Biochemist: The target is a DUF1697 domain-containing protein from Paludibacter, possibly just one domain of it: MAIYLSLLRGINISGHKKIKMSDLKALYESLGFGQVTTYIQSGNVLFSAQTNETDNILSLRISKAIEDRFGFDVPVVIRTQEEMQKIVAQNPFSEEAEATPDKLVVMFLGSIPDAATLAKVQTKIDDNSRFAFIGKTLYFFYPDGYGQTKWHSNFFEKQLRTTVTARNWATTCKLAGMAADLK

The starting minibinder is: METKEEKAFKMLFEAEILDPFMDVYEDVVEKHGGKPTDKVFLEALEELKDENDAFAKVLKAFKKQ

In silico complex, binder last:
């Protein structure tokens, strides 16, 4: 029995891809997952499961179930409770996170991008924004604030050719704490 | 000097609605050629104002500055 976090990409935006969190919870329960807990309307779903599926296969199965039930394609990224603890602990912007947590965003990637692609992305960032990459996690610090940036999930999806879904630092810490509490 | 966008962004963060806003904002920015302006920020808030009273409050504060 393991604890998982699934992070949905791009639901409840501008009147499109509308999913009620209660309906999403019921869907996860219908898949046989236990301890299903949602957090905010962005599609953060914690659950318990006993499965031999890889994270990629699990994410595709959940995405398929969402499409079958709600009628639209929603990419899903999976992390374990243990991975979420490491993501919080390994934050290379820990001082910035303490001082200005509103300026730190965590981007959860569907796959590990290659080093040459990451180097090219770095050359395109032409402002004071900084990022650090660890495994499938990209930490992005916006010293001028997110409202001044053009470096969003969609930019990184195009550059990295994988699903990218973003959560602010406070959300990331909350989800890690909620996952630990389920365990 | 803290801008209108910075003040509004802090309100979104403190109200715990920043993540839903980020998803909408990136789409609106892209529709406008990738240029994050006050007009684009306002458009994103306008798209969300009826989904949560907190967005409407941020929108009012943004317009008053």
């Amino acid at each position: 029995m393991a604890i998982y976090l699934s992070l949905l990409r791009g639901i409840n935006i501008s009147g499109h891809k509308k999913i009620k969190m209660s309906d999403l919870k019921a869907l996860y329960e219908s898949l046989g997952f236990g301890q299903v807990t949602t957090y905010i309307q962005s599609g953060n779903v914690l659950f318990s499961a006993q499965t031999n599926e890889t994270d990629n296969i699990l994410s595709l199965r959940i995405s398929k179930a969402i499409e079958d039930r709600f009628g639209f394609d929603v990419p899903v990224v999976i992390r374990t409770q243990e991975e979420m603890q490491k993501i919080v602990a390994q934050n290379p912007f820990s001082e910035e996170a303490e001082a200005t947590p509103d300026k730190l965003v965590v981007m959860f990637l569907g796959s590990i991008p290659d080093a040459a692609t990451l180097a090219k992305v770095q050359t395109k960032i032409d402002d004071n924004s900084r990022f650090a990459f660890i495994g499938k996690t990209l930490y992005f610090f916006y010293p001028d604030g997110y409202g001044q940036t053009k470096w969003h999930s969609n930019f990184f999806e195009k550059q990295l050719r994988t699903t990218v879904t973003a959560r602010n630092w406070a959300t990331t810490c909350k989800l890690a704490g909620m996952a630990a509490d389920l365990k | 000097m803290e801008t209108k966008e910075e003040k509004a962004f802090k309100m979104l963060f403190e109200a715990e609605i920043l993540d839903p806003f980020m998803d909408v904002y990136e789409d609106v920015v892209e529709k406008h050629g990738g240029k994050p302006t006050d007009k684009v920020f306002l458009e994103a808030l306008e798209e969300l104002k009826d989904e949560n009273d907190a967005f409407a409050k941020v929108l009012k504060a943004f317009k008053k500055q």

Structural biologist: All structures and binding effects here are estimates from a prediction model, not measurements.

Biochemist: The first round edits the binder with F9L and L18Y. Is that predicted to bind worse than the starting design, our baseline?

Structural biologist: Yes, far worse, with no reliable binding arrangement. In the baseline, F9 in helix 1 rests against the target's Y146 and G147, and L18 in helix 2 meets its N168. Leucine might cover too little or tyrosine might crowd its neighbors; I can't separate the two.

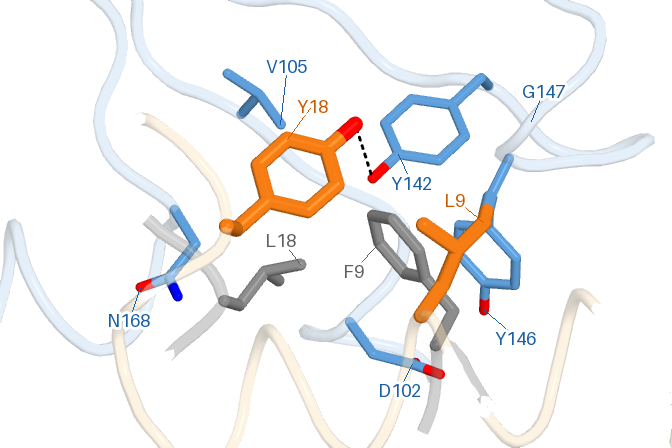
F9L and L18Y near target Y146, G147 and N168, with old side chains gray, new ones orange and target residues blue. In every panel, a dashed line is a polar contact in that particular model; some don't hold up in repeat predictions, and the text doesn't count them.

Biochemist: Does F13K improve predicted binding?

Structural biologist: No, it's on a par, so the baseline stays. F13 in helix 1 lies against target P101, D102, N168 and A170. Lysine keeps only D102 but forms a salt bridge with it, which may offset the lost ring contacts.

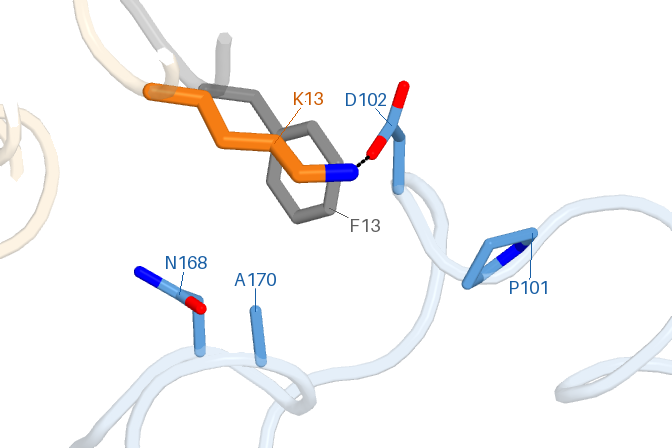
F13K with target P101, D102, N168 and A170.

Biochemist: Would you keep or drop E5D, F9M and D19R together?

Structural biologist: Drop them; predicted binding suffers badly, and the binder has no dependable placement. Its E5 hydrogen-bonds to target Q148, while D19 in helix 2 bonds to T171 and to both the side chain and backbone of N168. A long, positive arginine seems ill-suited there, beside the target's R167, but no edit is isolated.

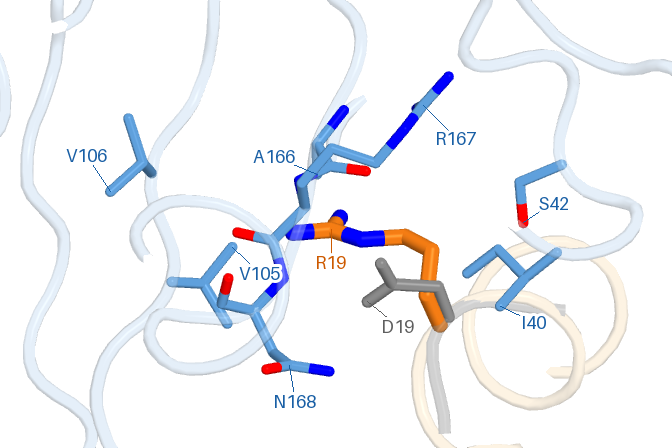
D19R laid onto the baseline pose, near target A166, R167 and N168.

Biochemist: Say we make E6Q, M22A and E51D. Gain, loss or no real change?

Structural biologist: A large predicted loss, with no trustworthy complex. The binder's E6 only grazes target D144, but M22 in helix 2 nestles among V105, Y146, A166 and R167, and E51 in helix 3 forms a salt bridge with K18. Alanine could leave a hollow, and the shorter aspartate might miss the lysine.

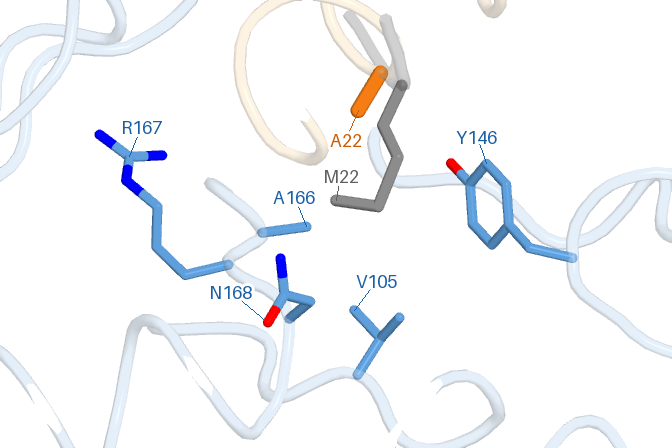
M22A laid onto the baseline pose, among target V105, Y146, A166 and R167.

Biochemist: Is the E6H and F13H variant expected to bind worse than the baseline?

Structural biologist: No, they're comparable, and we carry neither edit forward. H6 touches the target's K103, while H13 retains P101, D102 and A170 but loses N168. Position 13 appears to tolerate a smaller, more polar ring.

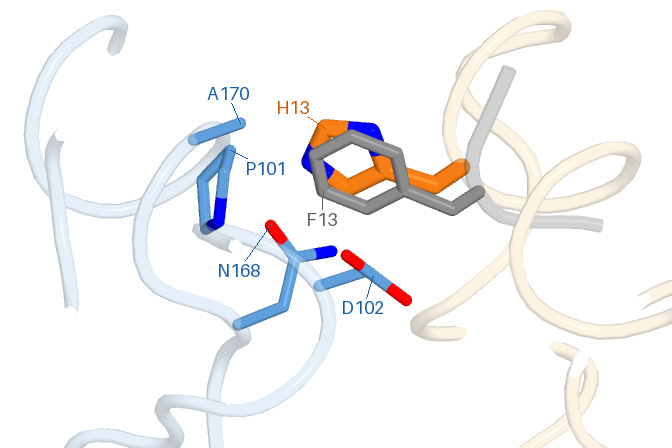
F13H with target P101, D102, N168 and A170.

Biochemist: Do F13W and P36F improve binding in the model?

Structural biologist: No, it declines sharply, and the binder's position becomes uncertain. P36 sits in a binder loop against target Q148. Replacing that rigid proline could reshape the loop, or tryptophan could be too bulky at 13.

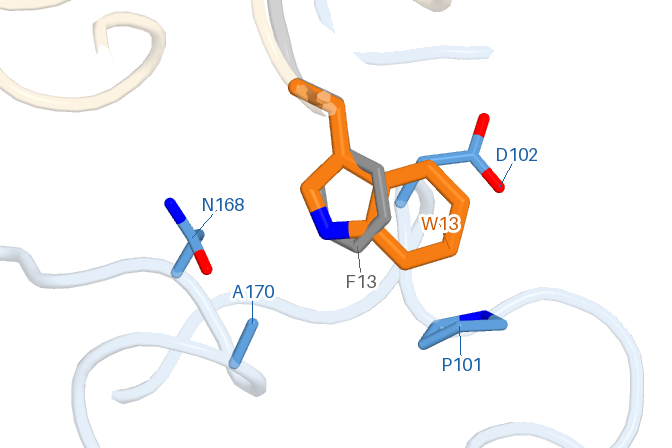
F13W laid onto the baseline pose, near target P101, D102, N168 and A170.

Biochemist: Keep or drop T3S with M22P?

Structural biologist: Drop it; computed binding is much poorer, with no convincing fit. T3, near the binder's N-terminus, only brushes target Q148. I suspect M22P more, since proline removes the long hydrophobic side chain and lacks the backbone NH that helix 2 would use.

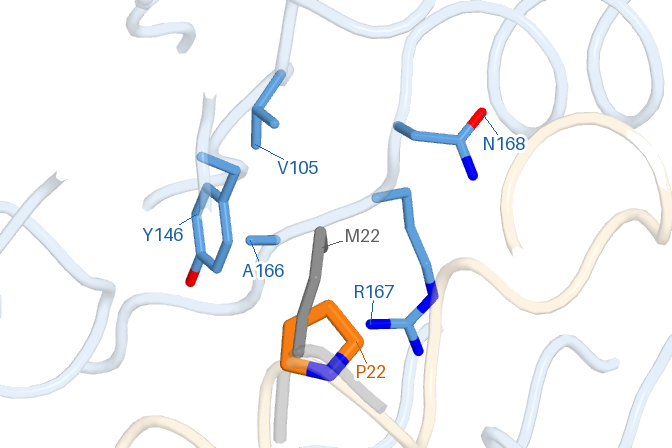
M22P laid onto the baseline pose, among target V105, Y146, A166 and R167.

Biochemist: Suppose we introduce F13Y and E47M. Which way does binding move?

Structural biologist: A predicted gain, making this the new baseline. Y13 keeps all of phenylalanine's partners. In helix 3, E47's hydrogen bond to target S14 gives way to methionine packing against that residue. The binder's E26 also gains a bond to the backbone of target N154, but that appeared in the comparable histidine variant too. The contacts don't show which edit helps.

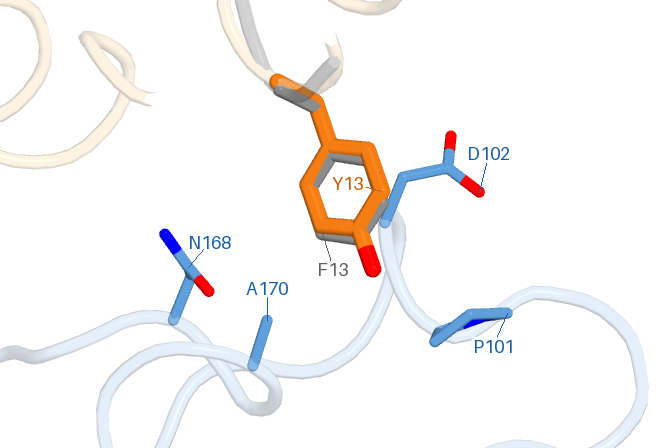
F13Y with target P101, D102, N168 and A170.

Biochemist: Are L18Y, E51W and F55Y together predicted to be worse than that baseline?

Structural biologist: Yes, much worse, with no credible binding mode. L18Y again alters the contact with target N168, and tryptophan cannot reproduce E51's salt bridge to K18. F55 in helix 4 has no consistent target contact, so any effect there may be on the binder's fold.

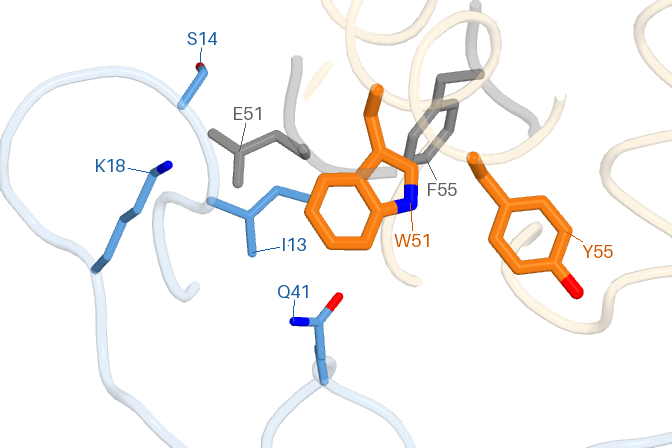
E51W and F55Y laid onto the baseline pose, with target I13, S14, K18 and Q41.

Biochemist: Does E5Q with D19F improve on the baseline?

Structural biologist: No, predicted binding falls steeply, and no placement is reliable. E5 now only skims target G147 and Q148, whereas D19 still bonds to N168 and T171. Phenylalanine's ring cannot make those hydrogen bonds, so D19F is the likelier cause.

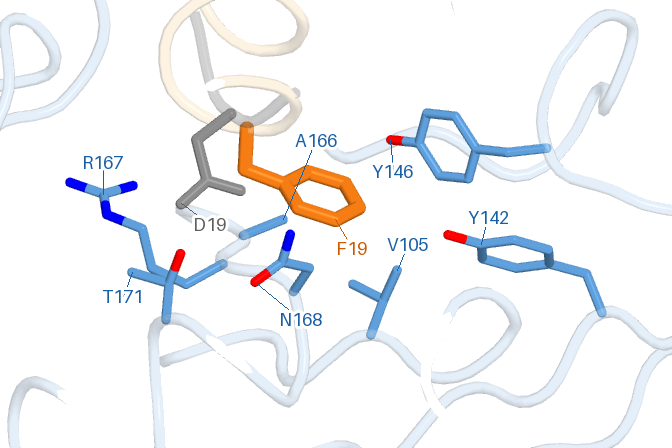
D19F near target R167, N168 and T171.

Biochemist: Would you keep E6D, E16S and E51A?

Structural biologist: I'd drop them; expected binding is far weaker, and the complex is uncertain. The binder's E6 and loop residue E16 make only glancing contact with target D144 and Y39. Alanine removes the charge pairing with target K18. Each E51 replacement has accompanied a large loss, though always alongside other edits.

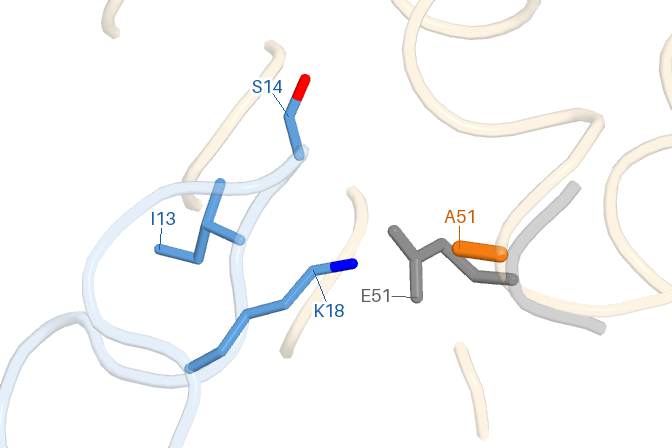
E51A with target I13, S14 and K18.

Biochemist: Say we put P20W, M22Y and V24M into helix 2. Gain, loss or neither?

Structural biologist: A large modelled loss. P20 hardly meets the target, while W20 reaches its N12 and Q41 and bonds to the N12 backbone. M24 adds S14 to valine's contact with I13. But Y22 keeps only Y146, giving up V105, A166 and R167. The binder's V29 also loses target H152, and its E26 loses a bond to N154. The ring may fit methionine's site poorly and displace the helix, outweighing the new contacts.

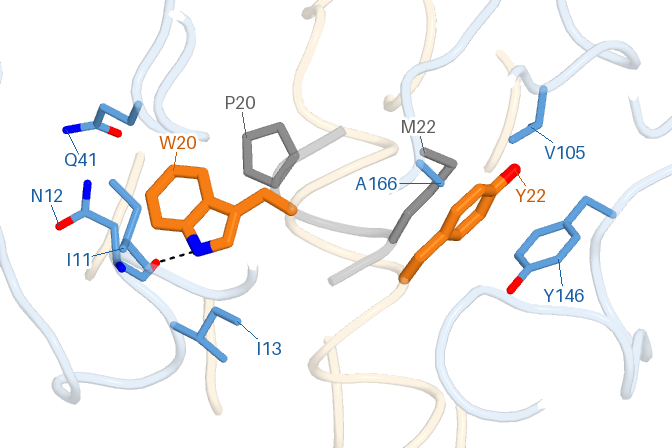
M22Y and P20W with target N12, Q41, V105, Y146 and A166.

Biochemist: Is F9M alone predicted to bind worse than the baseline?

Structural biologist: No, better, and we carry it forward. Both side chains lie against target Y146, so the contacts don't explain the gain; flexible methionine may simply fit more snugly. This suggests that the earlier loss with E5D, F9M and D19R came from the other edits.

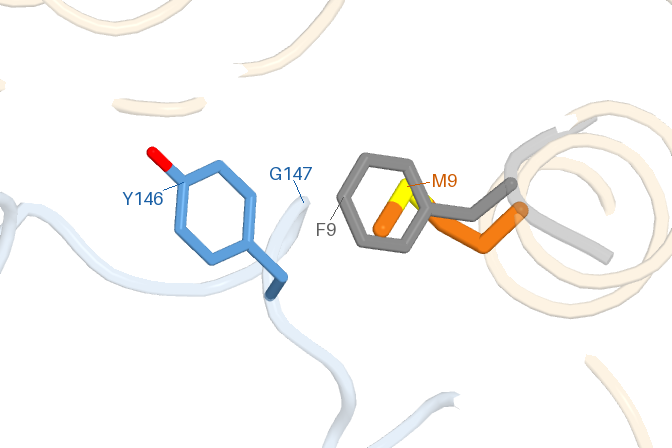
F9M beside target Y146 and G147.

Biochemist: Do E5R, E6Q and D27Y improve on that?

Structural biologist: Yes, predicted binding improves, and this becomes the baseline. Where E5 scarcely reached target Q148, R5 hydrogen-bonds to it and to the G147 backbone. Q6 trades the salt bridge E6 had formed with target K103 for a bond to the D144 backbone. In helix 2, D27 only grazed target N154, while Y27 lies against the hydrophobic I13. These additions plausibly outweigh losses elsewhere, including the binder's Y25 leaving target H152, but no single edit can take the credit.

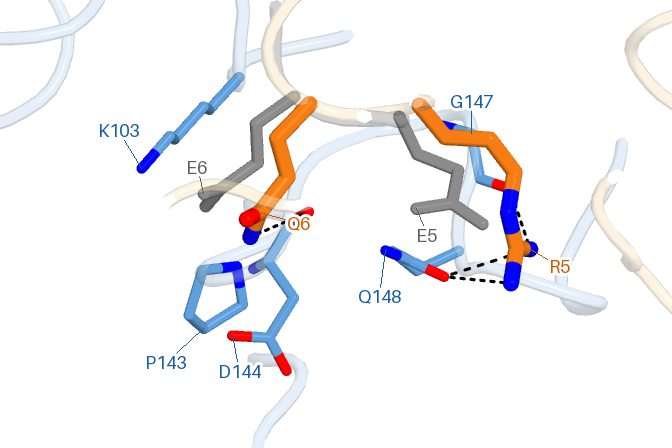
E5R and E6Q with target K103, D144, G147 and Q148.

Biochemist: Keep or drop R5L?

Structural biologist: Drop it; predicted binding suffers greatly. Leucine still touches target G147 and Q148, but its side chain cannot hydrogen-bond. The binder's T3 also loses its bond to Q148, and Q6 its bond to the D144 backbone. Arginine seems to secure this end of helix 1 through polar contacts that packing can't replace.

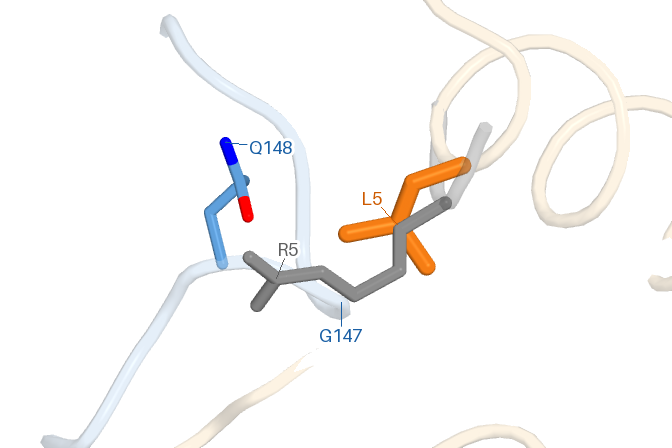
R5L beside target G147 and Q148.

Biochemist: Which design comes out best overall?

Structural biologist: The one carrying E5R, E6Q, F9M, F13Y, D27Y and E47M. It is predicted to bind far better than the start, with a confidently modelled interface. Its sequence is: METKRQKAMKMLYEAEILDPFMDVYEYVVEKHGGKPTDKVFLEALEMLKDENDAFAKVLKAFKKQ

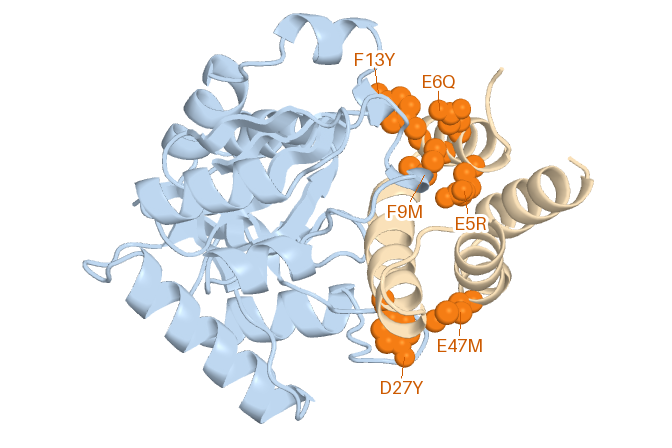
The whole final complex, with the target pale blue, the binder pale orange and the side chains that differ from the start as orange spheres.

Biochemist: So what does this target want from a binder?

Structural biologist: The predictions favor a helix 2 that combines hydrophobic fit with well-placed polar groups. It holds a flexible methionine at 22 against target V105, Y146 and A166, and a compact aspartate at 19 bonding to N168 and T171. Binder Y25 lies along target Y146 and G147, and Y27 covers I13. Acidic E26, E30 and E51 pair with the target's R9, K158 and K18, though 25, 26 and 30 were never edited.

In helix 1, they favor a long hydrogen-bond donor at 5 and methionine over phenylalanine at 9, the positions best supported by single edits with clear effects. Position 13 is more forgiving, taking phenylalanine, tyrosine, histidine or lysine. Q6, Y13, Y27 and M47 belong to improved combinations but aren't individually established.

The predictions argue against leucine at 5 and, less directly, against tyrosine at 18, bulky replacements at 19, alanine, proline or tyrosine at 22, and losing the glutamate at 51.